# Side-chain swaps in a minibinder against an Anaerolineae nucleotidyltransferase

The starting design was a 68-residue minibinder, built from two helices joined by a loop, that had no reliably predicted position on its target, a nucleotidyltransferase from Anaerolineae. Binding was never measured; all structures and outcomes here came from computational prediction.

Target sequence (possibly a single domain): MYRCRGAGRFSARQRQGQINRQPEKRIEIELKMANAKQTNLDLSLLEKALTSLSQLYQRVSDPRFMAGQDDVIRWGLQAGLIQNLEFTYEICWKTIKRWLEINATSQMMDGLTRRELFRMAAENHLIISVEDWMVFHDLRNQTSHRYDQELAADAQVLIGDFILAAQNLLTYLKAHND

Starting binder: QSSLEDLKEILNFLSDNRDAQKYLQEEDDGGDPDNPDFQETMEDRIEIVEEFMEKVEKAIEKLEEKLS

Here is the predicted structure of the unmutated complex.
Amino acid sequence: MYRCRGAGRFSARQRQGQINRQPEKRIEIELKMANAKQTNLDLSLLEKALTSLSQLYQRVSDPRFMAGQDDVIRWGLQAGLIQNLEFTYEICWKTIKRWLEINATSQMMDGLTRRELFRMAAENHLIISVEDWMVFHDLRNQTSHRYDQELAADAQVLIGDFILAAQNLLTYLKAHND
Amino acid sequence: QSSLEDLKEILNFLSDNRDAQKYLQEEDDGGDPDNPDFQETMEDRIEIVEEFMEKVEKAIEKLEEKLS
Repeated sequence: MYRCRGAGRFSARQRQGQINRQPEKRIEIELKMANAKQTNLDLSLLEKALTSLSQLYQRVSDPRFMAGQDDVIRWGLQAGLIQNLEFTYEICWKTIKRWLEINATSQMMDGLTRRELFRMAAENHLIISVEDWMVFHDLRNQTSHRYDQELAADAQVLIGDFILAAQNLLTYLKAHND
Repeated sequence: QSSLEDLKEILNFLSDNRDAQKYLQEEDDGGDPDNPDFQETMEDRIEIVEEFMEKVEKAIEKLEEKLS
């Protein structure tokens, strides 16, 4: 009688320190209680924020649409894009933190640096590249003082990269939120 | 015409974002040691989104006035 490793889940047994768990009787009870307490992560906020960011980004990146707007509207759309970026990034790392708290037991998650958080996320396959997410962290910080300026082309490329990475994160979270 | 419809769609997206930021304002997030200034500004972020929404609303009103 073989349990495939679906005794719990597909979480690989790549014992990555304290992020991976020791699935004894306690772990099974904790997973059941986490699932019962919180049937699933509420991903609706992340999904709405990311949809709004993506659609606003597509509008701001469309030269025909922007050419039809006066200066006040163009400034407002760029400021909104920056605010949506900052907000969506915040939801991403908070959702990652919450997922790790639910699924990576016995470790306090408070007080981690962003790099430490993203390293744990990568170890748990939530993200692919810690360095990419550190770039997104820096992008969010850099944009916070540029509300009244035209976005540089490199910043616009990085916003596009963030949207793709956040969409991948959301897809992974949905697949593990059954 | 379709520009008006696009602006109204964008206004709806911004309204959803404002509501989401209000949700986040109520959460305890433990801080960000790499960037401690970031988290104290949730109220400022909501205010900035609302100011942007007002600008879009005024643009919509001007466009509607022009069309009839």

Each mutant was built on, and compared with, the best design up to that point, called the current lead.

## 1. E9Q and A20F

With E9Q and A20F, predicted affinity increased greatly over the starting design. The binder now took a defined pose. In its first helix, Gln9 hydrogen-bonded to target Arg59, while Phe20 packed among target Leu45, Lys48, Ala49, Ser52, Asn84 and Phe87. The ring plausibly filled a partly nonpolar pocket that alanine was too small to occupy, although this mutant could not separate the two swaps. Both were carried forward.

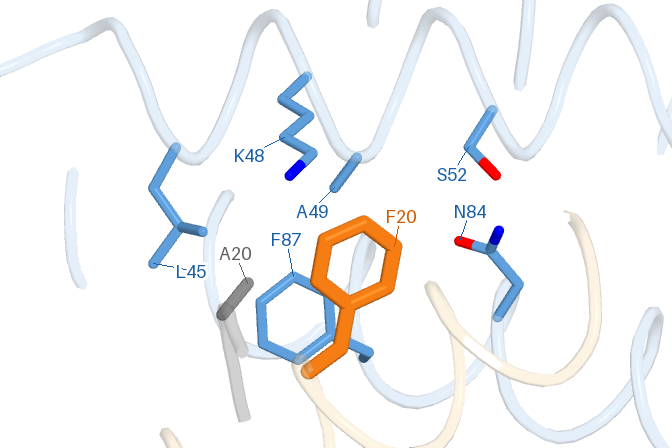
A20F with the old side chain in gray, the new one in orange, and target Leu45, Lys48, Ala49, Ser52, Asn84 and Phe87 in blue. The close-ups each come from a single predicted structure, whose polar contacts are dashed; the description keeps to bonds found in a majority of the models.

## 2. D19E

As for D19E, the binder was predicted to bind about as well as before. Neither acid made a lasting target contact from this first-helix position, so the extra length probably had nothing to engage. Binder Phe38 gained packing against target Arg140, but the current lead was unchanged.

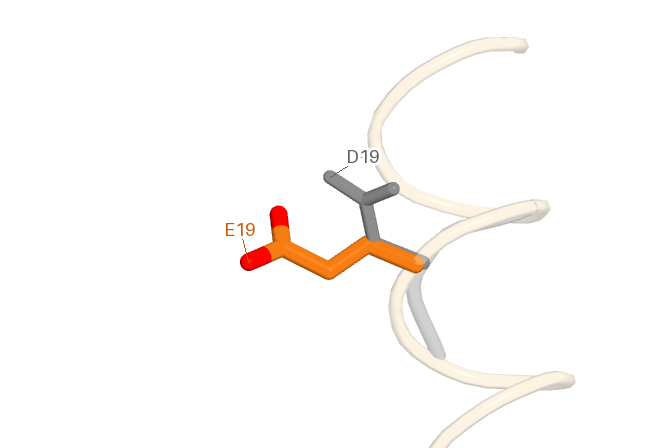
D19E, with no target residue near enough to be drawn.

## 3. I48Q and V56A

Modelled affinity after I48Q and V56A stood about level with that of the current lead. In the second helix, Gln48 rested against target Tyr147 as isoleucine had, and Ala56, like valine, only grazed target Ile73. Binder Asn35 lost its hydrogen bond to target Asn141. Neither swapped position appeared to require a branched nonpolar side chain, and the pair was set aside.

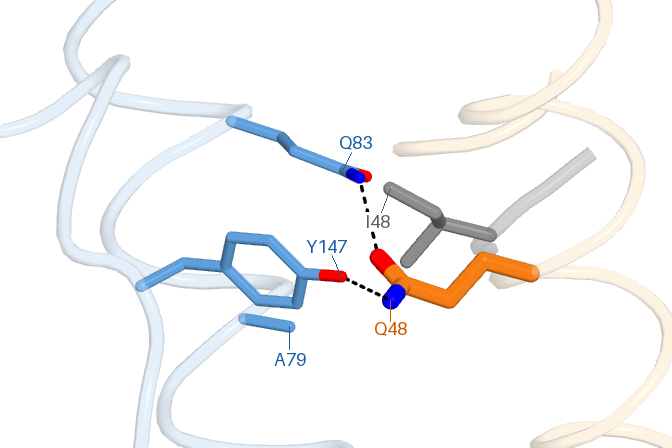
I48Q beside target Ala79, Gln83 and Tyr147.

## 4. F38R and V49I

F38R and V49I, both in the second helix, roughly matched the current lead in computed affinity. Phe38 had packed against target Glu90; arginine formed a salt bridge with it but also approached the like charge of target Lys94. Ile49 packed against target Gln83, which valine had only brushed, while binder Asp32 lost its salt bridge to target Arg114. Gains and losses may have cancelled, and neither swap was kept.

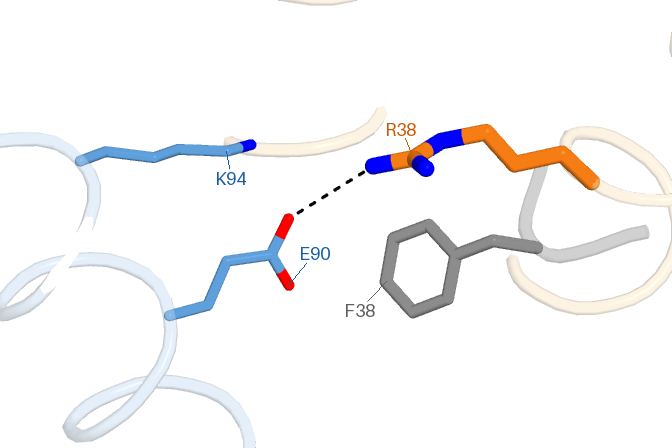
F38R near target Glu90 and Lys94, with the old binder superimposed on the new pose.

## 5. N17S

With N17S, the binder was expected to bind much as before. Asn17, in the first helix, had hydrogen-bonded to the backbone of target Gly80 and packed against Gln83; the shorter serine hardly reached either. New packing by binder Asp16, Gln21 and Phe38 may have compensated. The swap was not retained.

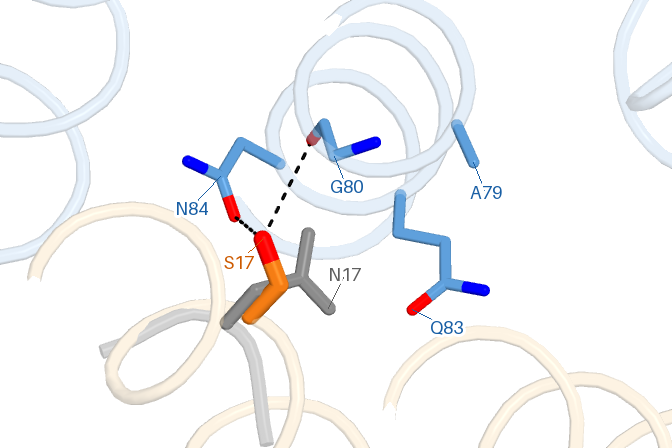
N17S beside target Ala79, Gly80, Gln83 and Asn84.

## 6. N35A

Predicted affinity after N35A remained close to that of the current lead. Alanine removed this loop residue's hydrogen bond and packing with target Asn141. The pose shifted, and binder Asp34 gained a salt bridge to target Arg114. The Asn141 bond therefore seemed dispensable, but the current lead stayed in place.

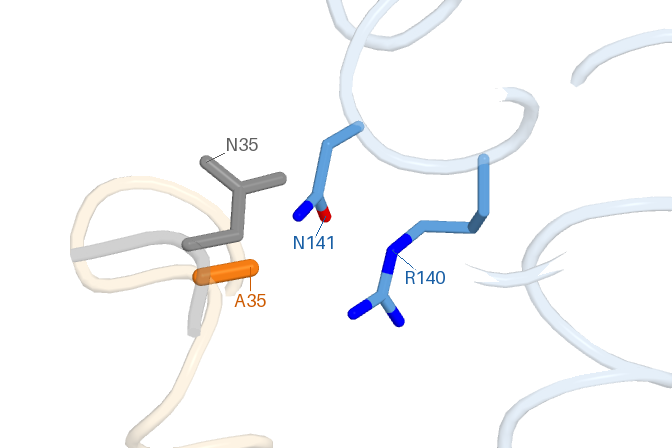
N35A beside target Arg140 and Asn141.

## 7. F20Y

F20Y sharply decreased predicted affinity relative to the current lead. The binder adopted a different pose, in which Tyr20 lay against target Leu45, Phe87 and Ile91 and no longer packed with Lys48, Ala49, Ser52 or Asn84. Because only a hydroxyl had been added, the pocket probably lacked room or a suitable hydrogen-bonding partner for it. Phe20 was retained.

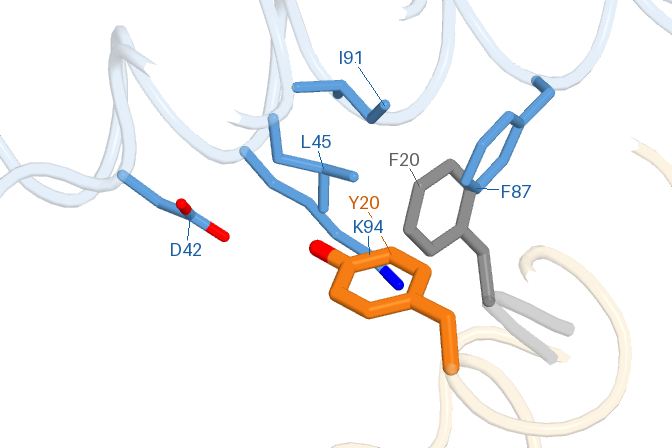
F20Y with target Asp42, Leu45, Phe87, Ile91 and Lys94, the old binder overlaid on the new pose.

## 8. D32A and R45M

As for D32A with R45M, the binder was predicted to bind far worse, and its placement became uncertain. In the loop, Asp32 had formed salt bridges with target Arg114 and Arg140, despite lying near acidic Glu90. In the second helix, Arg45 had paired with target Glu86, packed against Gln83 and made a backbone hydrogen bond to it. Removing both charges may have loosened this part of the interface, though neither swap could be blamed alone. Both were discarded.

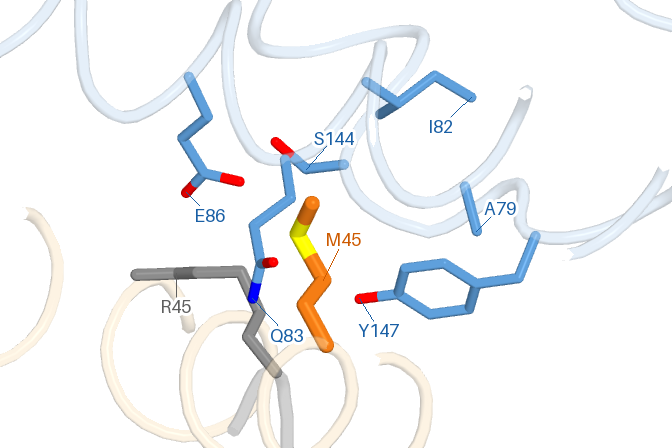
R45M among target Ala79, Ile82, Gln83, Glu86, Ser144 and Tyr147.

## 9. S2A and R45S

Computed affinity after S2A and R45S was about level with that of the current lead. Position 2, near the binder's amino terminus, had no consistent target contact in either form. Ser45 gave up the arginine's contacts with target Gln83 and Glu86 but hydrogen-bonded to Tyr147. The Glu86 salt bridge was thus apparently not essential, so its loss alone was unlikely to explain mutant 8. The swaps were not adopted.

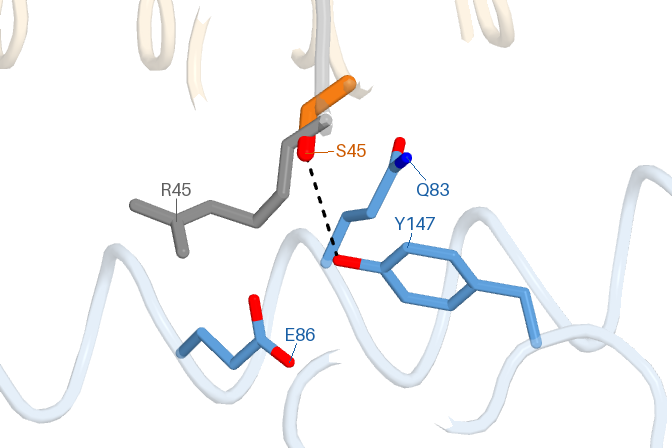
R45S beside target Gln83, Glu86 and Tyr147.

## 10. F20L and R45K

F20L and R45K together greatly decreased modelled affinity. Leu20 kept only target Ala49 from the pocket that phenylalanine had filled, and Lys45, although still positive, scarcely reached target Gln83 and Glu86. Since serine had been tolerated at position 45, an underfilled pocket was the likelier cause, but this was not isolated. The current lead was kept.

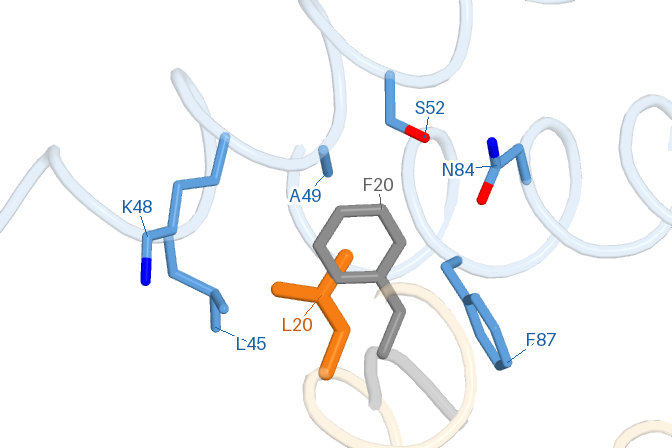
F20L among target Leu45, Lys48, Ala49, Ser52, Asn84 and Phe87.

## 11. S2N and F38Y

With S2N and F38Y, the binder was expected to bind worse. Asn2 stayed clear of the target, while Tyr38 replaced packing on target Glu90 with a hydrogen bond. The pose shifted: binder Asn17 and Gln21 moved onto target Phe87, Tyr23 left it, and Asp16 lost its hydrogen bond to target Ser52. The new polar contact may not have repaid this rearrangement. Both swaps were dropped.

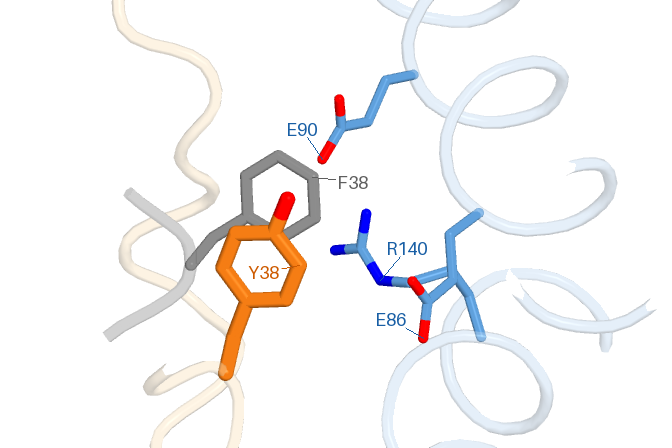
F38Y near target Glu86, Glu90 and Arg140.

## 12. N35S and K55W

Predicted affinity after N35S and K55W fell far below that of the current lead. Ser35 lost the contacts with target Asn141, and Trp55, in the second helix, packed against target Val72 as lysine had. The pose moved, and the salt bridge from binder Asp32 to target Arg140 broke. The earlier tolerance of Ala35 cast suspicion on the bulky tryptophan, but the contacts did not settle the cause. Neither swap was kept.

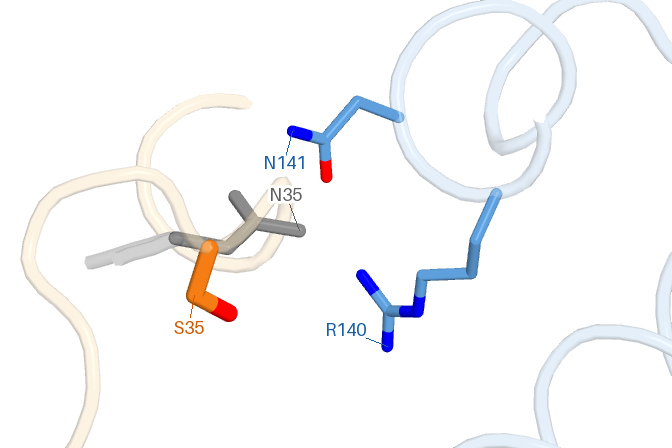
N35S beside target Arg140 and Asn141.

## 13. N17H and F38S

N17H with F38S markedly decreased computed affinity. His17 lost the hydrogen bond to the target's Gly80 backbone, and Ser38 no longer reached target Glu90. In the shifted pose, binder Phe20 also lost contact with target Lys48. Serine at position 17 had lost the same bond harmlessly, so histidine's bulk or the missing ring at position 38 seemed likelier causes. The current lead was unchanged.

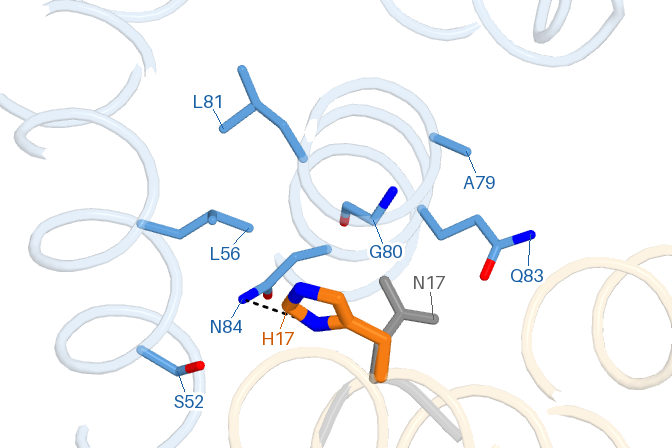
N17H with target Ser52, Leu56, Ala79, Gly80, Leu81, Gln83 and Asn84.

## 14. D34E

As for D34E, the binder was predicted to bind better. In the loop, Asp34 had hydrogen-bonded to the backbone of target Arg114 and packed against His137. Glutamate kept that bond, hydrogen-bonded to His137, packed against Thr113 and Arg114, and added a backbone hydrogen bond with Asn141. With the charge unchanged, the gain probably reflected longer reach. This mutant became the current lead.

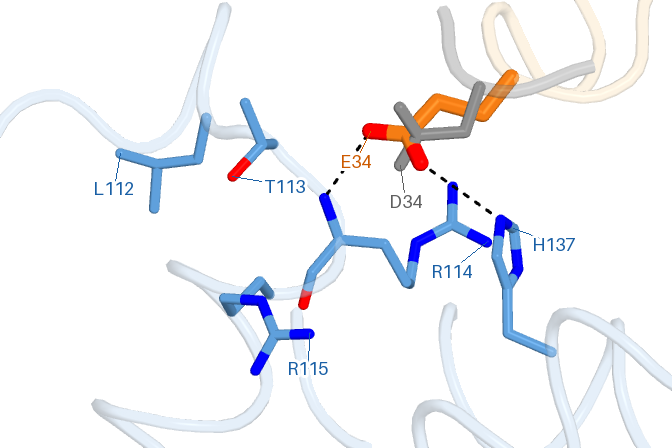
D34E with target Leu112, Thr113, Arg114, Arg115 and His137.

## 15. E51F

Modelled affinity after E51F stood above that of the current lead. Glu51, in the second helix, had made no persistent target contact, and phenylalanine only skimmed target Val72, while binder Asn17 lost its contacts with target Gln83. These changes did not readily explain the gain. The swap was carried forward.

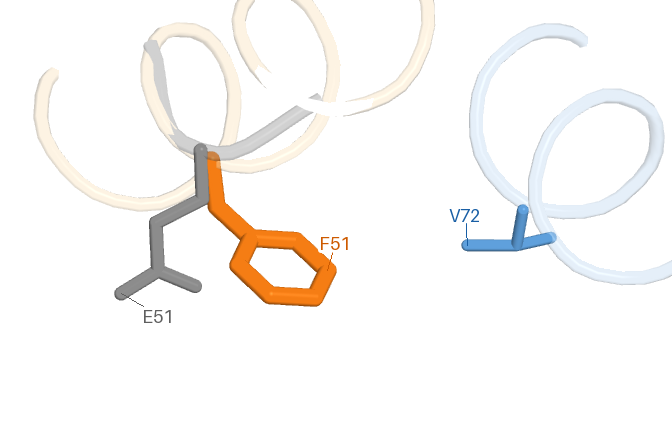
E51F near target Val72.

## 16. Q21A and T41E

Q21A and T41E increased predicted affinity relative to the current lead. Gln21, in the first helix, had only brushed target Gln83, whereas alanine packed against Phe87. In the second helix, Glu41 exchanged threonine's marginal contact with target His145 for a salt bridge to Arg140. The pose shifted, bringing binder Asn17 and Met42 onto target Phe87 as Tyr23 left it. Closer packing and charge pairing could each have contributed, and both swaps were kept.

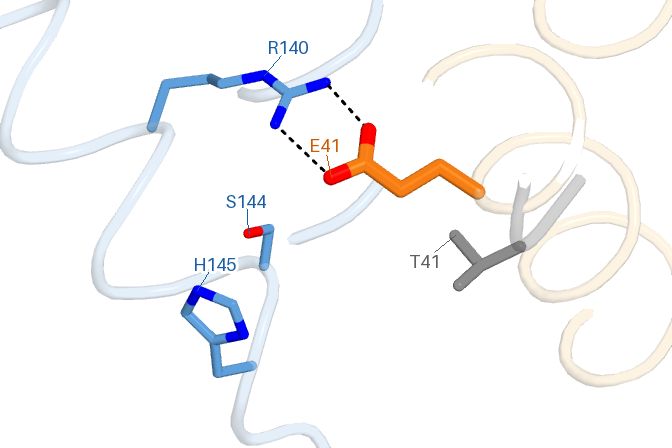
T41E beside target Arg140, Ser144 and His145.

## The resulting design

Mutant 16 was the best overall, combining E9Q, A20F, Q21A, D34E, T41E and E51F. It was predicted to bind far better than the starting design, through a confidently modelled interface.

Final binder: QSSLEDLKQILNFLSDNRDFAKYLQEEDDGGDPENPDFQEEMEDRIEIVEFFMEKVEKAIEKLEEKLS

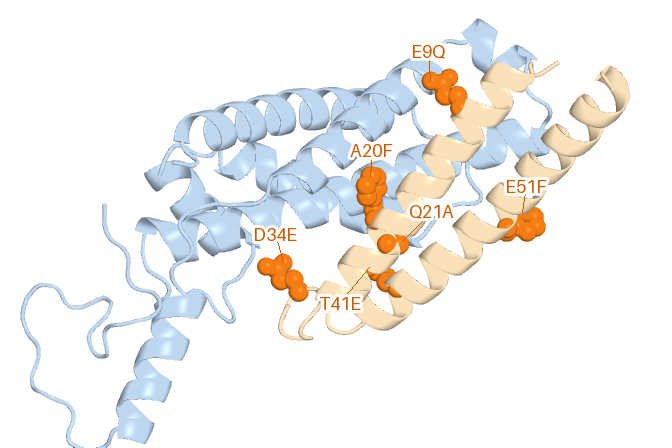
The final complex, with the target in pale blue, the binder in pale orange and side chains that differ from the start as orange spheres.

## What the predictions favored

The clearest preference was for phenylalanine at binder position 20, in the pocket around target Leu45, Ala49 and Phe87. Binder Ala21, Leu24 and Met42 added nonpolar cover to Phe87. Further along the interface, binder Ile10, Phe13 and Phe52 packed against target Leu77, Leu56 and Trp75, respectively, although these positions were never varied.

Around the loop, the predictions favored acids able to reach the target's basic and polar groups: binder Asp32 at Arg114, Glu34 at His137 and the Arg114 backbone, and Glu41 at Arg140. Binder Arg45 paired with target Glu86, but serine was also tolerated there. Position 38 fared best with a long or bulky side chain against target Glu90, either phenylalanine or arginine, and position 51 favored phenylalanine over glutamate for unclear reasons.

The predictions argued most directly against tyrosine at position 20. On the weaker evidence of paired swaps, they also disfavored leucine there, histidine at 17, serine or tyrosine at 38, tryptophan at 55, and removing the charges at 32 and 45 together.